# Design review: a minibinder against Clostridium glutaredoxin

The binder covers a surface of Clostridium glutaredoxin where several loops meet a short stretch of helix, mixing hydrophobic side chains, exposed backbone and positive charges. It is a 63-residue minibinder that presents its second and third helices to this patch. All structures and effects described here come from prediction, with no binding measurements behind them.

Target sequence: MKIYGSNVCPSTLKAIEELKEKNISFDYRDFCQDIKALKEFVAIRDENSLFDDVKDEKRIGIPCFILDNGVITLDKNRAIEESMKNR

Starting binder: SYEEAEEKFREFIKKQNLSEEEKEEAIKLFKKFYKKWGGPESEEDLEILMNATVLLARDIVNQ

A model of the two together, with the target as the first chain:
Amino acid sequence: MKIYGSNVCPSTLKAIEELKEKNISFDYRDFCQDIKALKEFVAIRDENSLFDDVKDEKRIGIPCFILDNGVITLDKNRAIEESMKNR
Amino acid sequence: SYEEAEEKFREFIKKQNLSEEEKEEAIKLFKKFYKKWGGPESEEDLEILMNATVLLARDIVNQ
């Protein structure tokens, strides 16, 4: 599982903690630490209608989860559930 | 320079229809990101940084 987010976002930090507690493997991409990660996230955000409501509400849309099967979701519980199915 | 980049960002946020609280948070975040990354390498990267910073600031203030 790949996660785009920022360490200034409490929701991102809470998701990371929960994934660690459930022993779910993830690759965390923090765009406060690396502009490359930010550019990758912005490209995903611009190309996916998943973010239409987020854009209308003027929110950034993090944490963003990319599952191992290529599914993209903003729902932490769905990401956890799907990742546990594929263990 | 950072001072030139901050001036551009201050002009950018005037166009974003933000509250004073959101503007203050945005400038704080912009400084943090600029300091961490050592500054954007291009005008394109600066625009990406400015847009993301405004969105993050709104999220933080409106939580």
């Amino acid at each position: 599982m790949k996660i785009y987010g920022s360490n200034v976002c409490p929701s991102t930090l809470k998701a990371i903690e929960e994934l660690k507690e459930k022993n779910i493997s993830f690759d965390y991409r923090d765009f406060c630490q690396d502009i490359k990660a930010l550019k990758e996230f912005v490209a995903i955000r611009d190309e996916n209608s998943l973010f239409d409501d987020v854009k209308d509400e003027k929110r950034i849309g993090i944490p963003c989860f990319i599952l191992d099967n290529g599914v993209i979701t903003l729902d932490k519980n769905r990401a956890i559930e799907e990742s546990m199915k594929n263990r | 320079s950072y001072e030139e980049a901050e001036e551009k960002f201050r002009e950018f946020i005037k166009k974003q229809n933000l509250s004073e609280e959101e503007k203050e948070e945005a400038i704080k975040l912009f400084k943090k990101f600029y300091k961490k990354w050592g500054g954007p390498e291009s005008e394109e990267d600066l625009e990406i940084l400015m847009n993301a910073t405004v969105l993050l600031a709104r999220d933080i203030v409106n939580q």

Each mutant is built on, and compared with, the best design so far, called the reference. Changes always refer to binder residues.

## 1. W37Q/D59W

Versus the starting design, W37Q/D59W is predicted to be the weaker binder. In the reference, binder W37 lies against target F31, Q33, D34, I35 and L38 and hydrogen-bonds to the backbone of target C32. Binder D59 bonds to the backbone of target I60. The mutant has no reliable pose, so either the lost ring at 37 or the added bulk at 59 could be responsible.

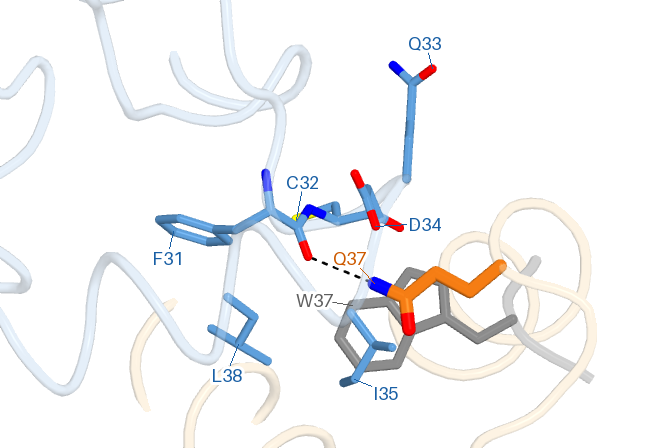
W37Q beside target F31 to I35 and L38, with the old side chain gray, the new one orange and target residues blue. These views use one predicted model apiece and draw its polar contacts as dashes; only those that persist from model to model count as bonds in the text.

## 2. L29F/A52H

The predicted affinity of L29F/A52H comes out about even with the reference. On binder helix 2, F29 rests on target V8 as leucine did. On helix 3, H52 keeps alanine's contact with target L38 and also reaches target V42. Both sites seem to have room for a ring, but the changes are not kept.

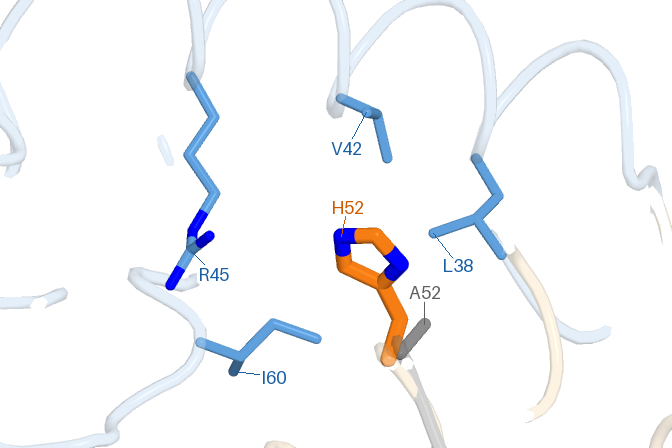
A52H with target L38, V42, R45 and I60.

## 3. K32R/K36V

The modelled grip of K32R/K36V is about as tight as before. Binder position 32 trades packing on target V8 for a hydrogen bond to target N7. Binder V36 settles against target Q33, which lysine only grazed. These may be exchanges of similar value, and the starting design remains the reference.

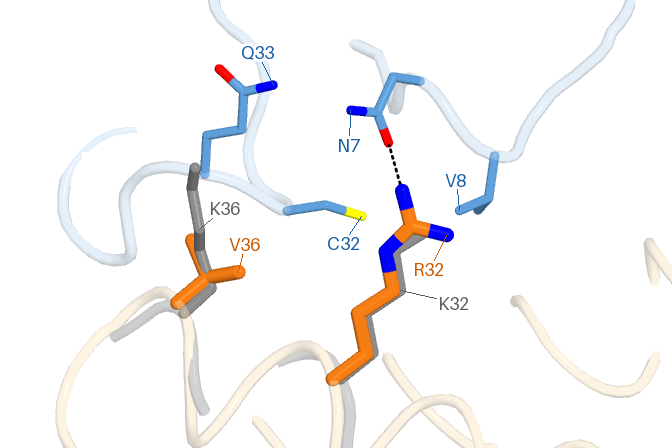
K32R and K36V near target N7, V8, C32 and Q33.

## 4. K32R/K36N/L49M

K32R/K36N/L49M is predicted to be a stronger binder than the reference. Binder R32 again bonds to target N7, while binder N36 both contacts target Q33 and hydrogen-bonds to the backbone of target C32, which a valine side chain cannot do. On helix 3, M49 reaches target I35, where leucine only brushed target L38.

Since K32R also appears in the neutral mutant 3, the gain probably involves N36, M49 or both. All three changes are carried forward.

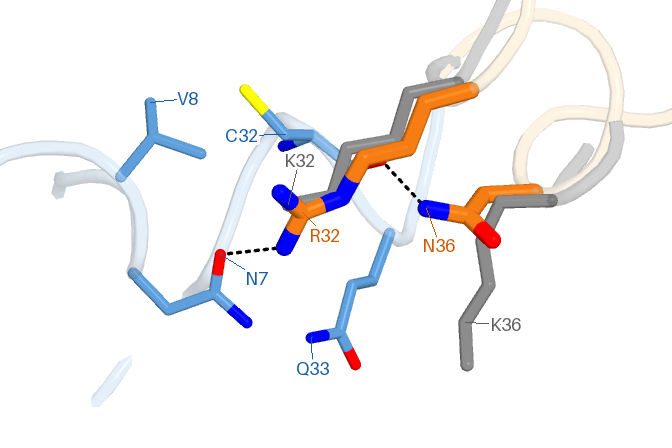
K32R and K36N near target N7, V8, C32 and Q33.

## 5. I48M/M49S/L56R/R58P

The computed affinity of I48M/M49S/L56R/R58P falls far behind the reference, and no dependable pose emerges. All four changes lie in binder helix 3. Arginine puts a charge where L56 lay against target V8 and I60, and proline may distort the helix where R58 met target K58. The other two alter contacts with target L38 and I35, so no single cause can be assigned.

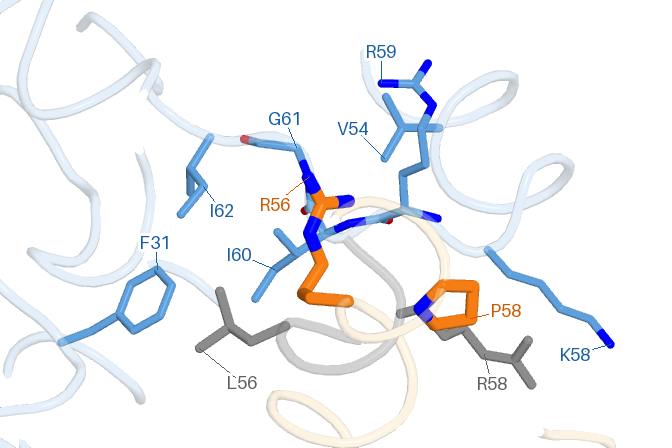
L56R and R58P laid onto the reference pose, with target F31, V54 and K58 to I62.

## 6. A52I/L56I/D59Q/I60V

The predicted grip of A52I/L56I/D59Q/I60V is no tighter or looser than before. Binder I52 adds target F31 to its contact with L38, and binder Q59 packs on target I60, which aspartate only skims in this reference. However, binder I56 loses target V8 and binder V60 scarcely reaches it. Gains and losses may cancel, and the reference stands.

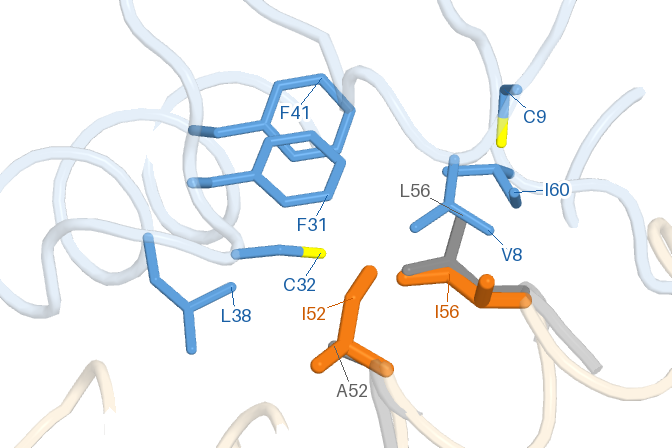
L56I and A52I among target V8, C9, F31, C32, L38, F41 and I60.

## 7. F33M/W37Y

Versus the reference, F33M/W37Y is expected to bind more strongly. Binder Y37 retains tryptophan's hydrogen bond to the backbone of target F31 and lies along target F31, Q33, D34 and I35. Binder M33 keeps target C32 but gives up V8, which binder L29 now touches.

The smaller side chains may let helix 2 seat more comfortably, though the contacts show no obvious net gain. Both changes enter the reference.

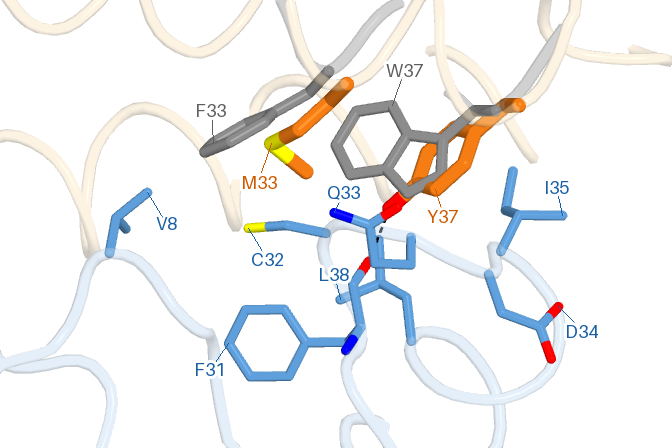
W37Y and F33M with target V8, F31 to I35 and L38.

## 8. M49Q/D59P

The predicted affinity of M49Q/D59P comes out far behind, and the model cannot place the binder with confidence. Binder M49 has little target contact in the current reference, whereas binder D59 packs on target R59 and bonds to the backbone of target I60. Proline cannot supply that side-chain bond and disrupts helices, making it the likelier cause. The reference is retained.

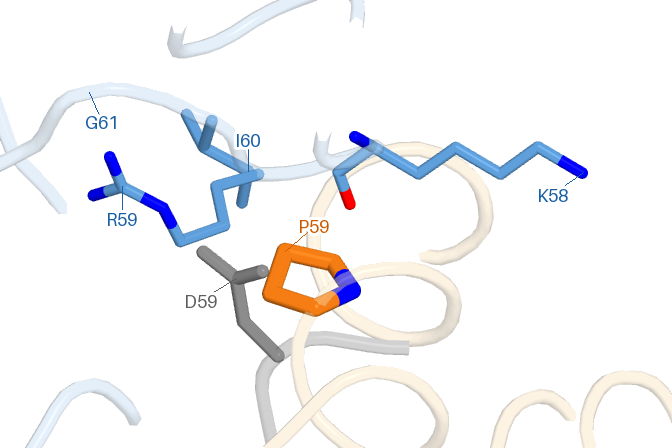
D59P beside target K58, R59, I60 and G61.

## 9. E4A/P40V/L55A/D59Q

The modelled grip of E4A/P40V/L55A/D59Q is tighter than before. Binder Q59 hydrogen-bonds to the backbone of target I60, G61 and I62, where aspartate reached only I60. An amide suits such a loop because it both donates and accepts hydrogen bonds. Binder A55 keeps target I60 but releases target K58. Binder A4 is away from the interface, and loop residue V40 only brushes target I35.

Glutamine makes no such network in mutant 6, so its surroundings seem to matter, perhaps including the room left by A55. All four changes are kept.

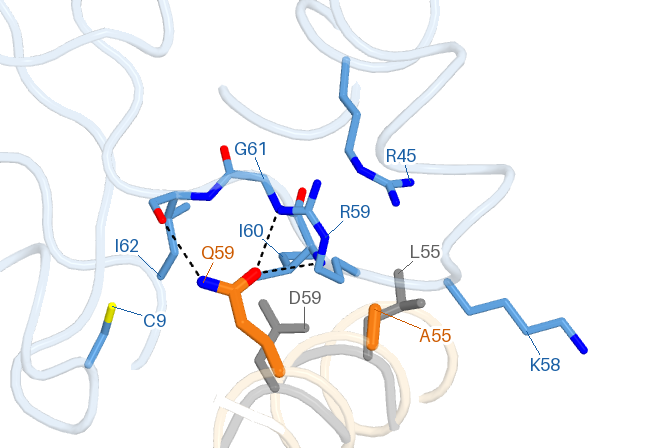
D59Q and L55A with target C9, R45 and K58 to I62.

## 10. L56Y/R58S/Q63M

L56Y/R58S/Q63M is predicted to be a far weaker binder, with no trustworthy pose. Tyrosine may be too large for the space binder L56 fills between target V8 and I60. Serine removes a charge repulsion with target K58, but also the packing that binder R58 provides there. The terminal Q63 had little contact to lose. The reference is unchanged.

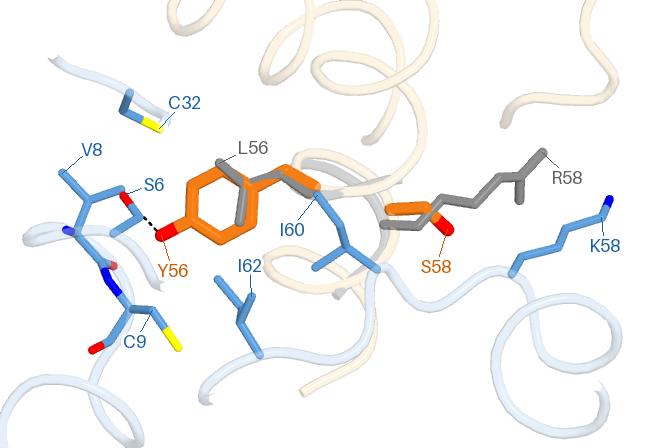
L56Y and R58S near target S6, V8, C9, C32, K58, I60 and I62.

## 11. Y37V/D45G/R58A

The computed affinity of Y37V/D45G/R58A drops far below the reference, and its placement is uncertain. Valine can reproduce neither the reach of binder Y37 across target C32 to I35 nor its bond to the target F31 backbone. Glycine removes the salt bridge from binder D45 to target K39 and may loosen helix 3, while alanine shortens the side chain facing target K58. Any of these could contribute, and none is kept.

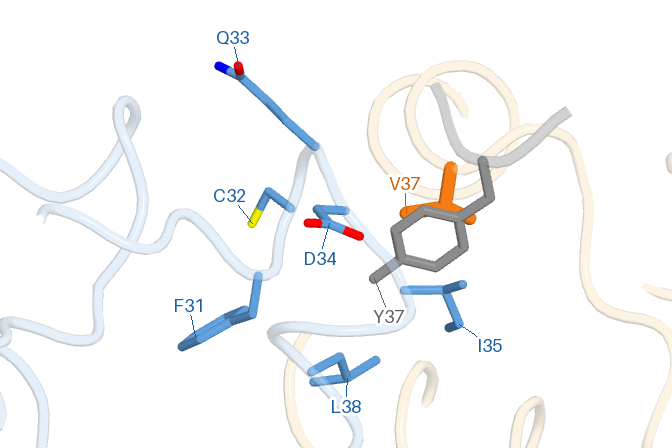
Y37V beside target F31 to I35 and L38.

## 12. Y2F/R32M

The predicted grip of Y2F/R32M is tighter than the reference's. Binder M32 gives up arginine's hydrogen bond to target N7 and packs on target V8 and C32, a nonpolar spot that suits a flexible hydrophobic chain. Binder L56 also gains contact with target F31. Position 2, on binder helix 1, makes no steady target contact with either residue, so R32M is the likelier source of the gain. Both changes are carried forward.

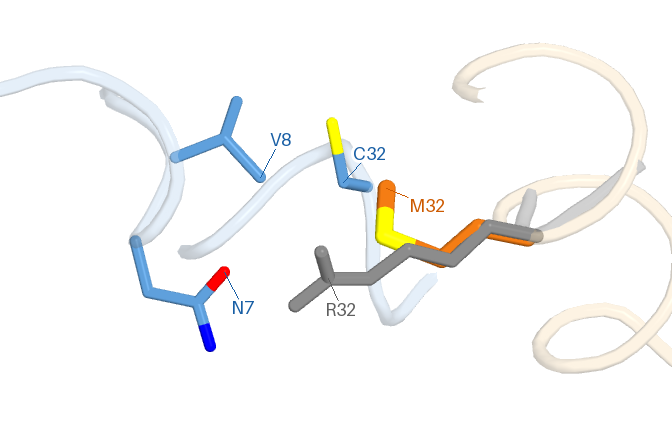
R32M with target N7, V8 and C32.

## 13. N36Y/L56G/Q63M

Versus the reference, N36Y/L56G/Q63M is expected to bind far more weakly, and it adopts a different pose. Binder position 36 leaves target C32 and Q33 for target V42, R45 and D46. Glycine at binder 56 abandons target V8, F31 and I60, and binder M63 finds no steady partner. The tyrosine's new hydrogen bonds apparently cannot make up for the original interface, so the reference stays.

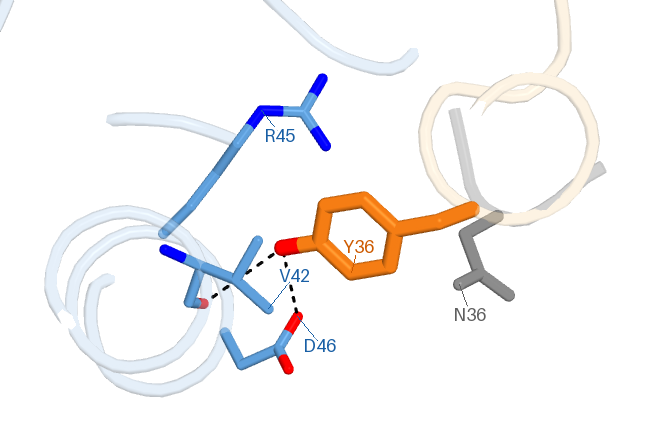
N36Y with target V42, R45 and D46, the earlier binder laid onto the mutant's pose.

## 14. R58S/Q59R

The predicted affinity of R58S/Q59R comes out far behind the reference. Binder R59 reaches target S11 and keeps the backbone bond to target I62, but loses those to target I60 and G61. Binder S58 no longer touches target K58. Packing also thins along helix 3, where L56 loses target F31 and I60, and I48 loses target V42. Neither change is adopted.

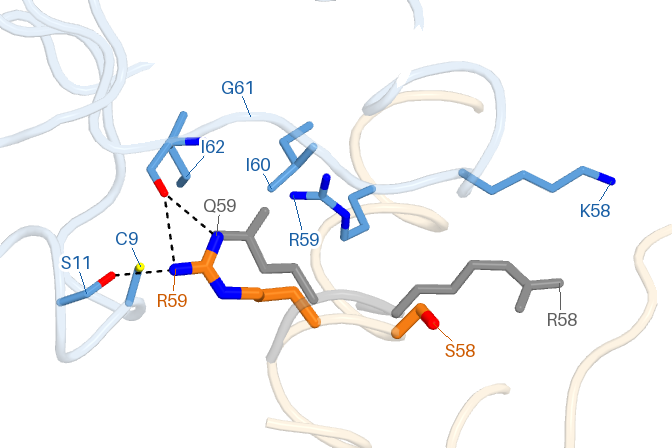
Q59R and R58S with target C9, S11 and K58 to I62.

## 15. N36D/Y37E/I48P/Q59I

The modelled grip of N36D/Y37E/I48P/Q59I is far looser than before, with no credible pose. Acidic side chains replace binder N36 and Y37, which bonded to the target backbone at C32 and F31, and they may be repelled by target D34. Proline interrupts helix 3 where I48 met target L38 and V42, and isoleucine cannot form the side-chain bonds of binder Q59. These effects cannot be separated, and the reference holds.

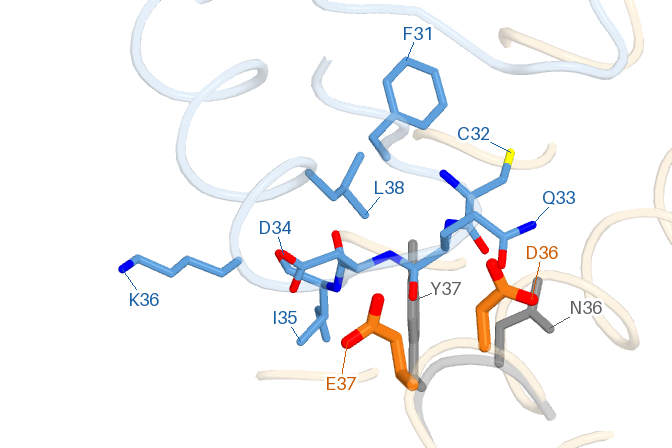
Y37E and N36D laid onto the reference pose, with target F31 to K36 and L38.

## 16. L29F/Q59R

L29F/Q59R is predicted to be a far weaker binder than the reference. Binder F29 still rests on target V8, as in the neutral mutant 2. Binder R59 repeats its behavior in mutant 14, gaining target S11 while losing the backbone bonds to target I60 and G61, and helix 3 again sheds packing. With binder R58 intact this time, Q59R is the probable cause. The mutant is set aside.

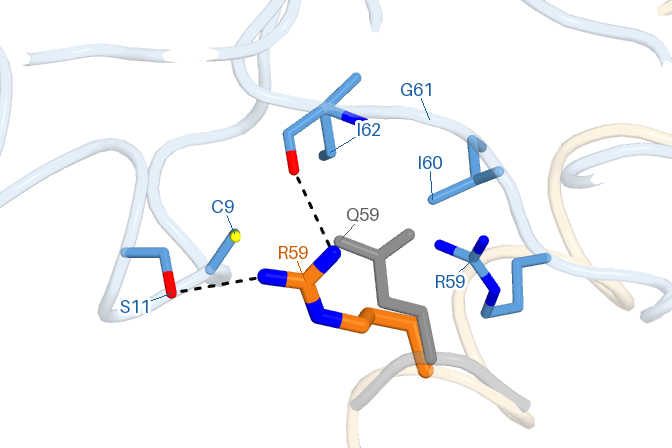
Q59R with target C9, S11 and R59 to I62.

## What this target wants

Mutant 12 is the best design overall, with a confidently modelled interface and far stronger predicted binding than the start. It carries Y2F/E4A/K32M/F33M/K36N/W37Y/P40V/L49M/L55A/D59Q.

Final binder: SFEAAEEKFREFIKKQNLSEEEKEEAIKLFKMMYKNYGGVESEEDLEIMMNATVALARQIVNQ

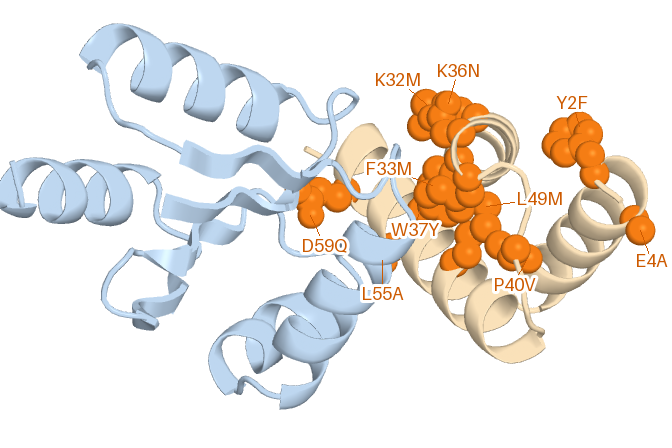
The final complex, with the target pale blue, the binder pale orange and side chains that differ from the start as orange spheres.

The predictions favor hydrophobic packing flanked by hydrogen bonds to the target's exposed backbone. On binder helix 2, they favor L29, M32 and M33 over target V8 and C32, followed by asparagine at 36 and an aromatic hydrogen-bond donor, preferably tyrosine, at 37 against target F31 to I35.

On binder helix 3, the favored arrangement has D45 paired with target K39, I48 on target L38 and V42, and a medium aliphatic residue at 56 between target V8, F31 and I60. Glutamine at binder 59, alongside a small residue at 55, engages the target backbone from I60 to I62. Binder position 52 appears tolerant.

The predictions most clearly disfavor arginine at binder 59. They also argue against proline or glycine in helix 3, charge or a large ring at 56, and loss of the ring at 37, although these were all tested alongside other changes. With the same caveat, they favor keeping binder R58 despite its closeness to target K58, since every mutant replacing it has far weaker predicted binding.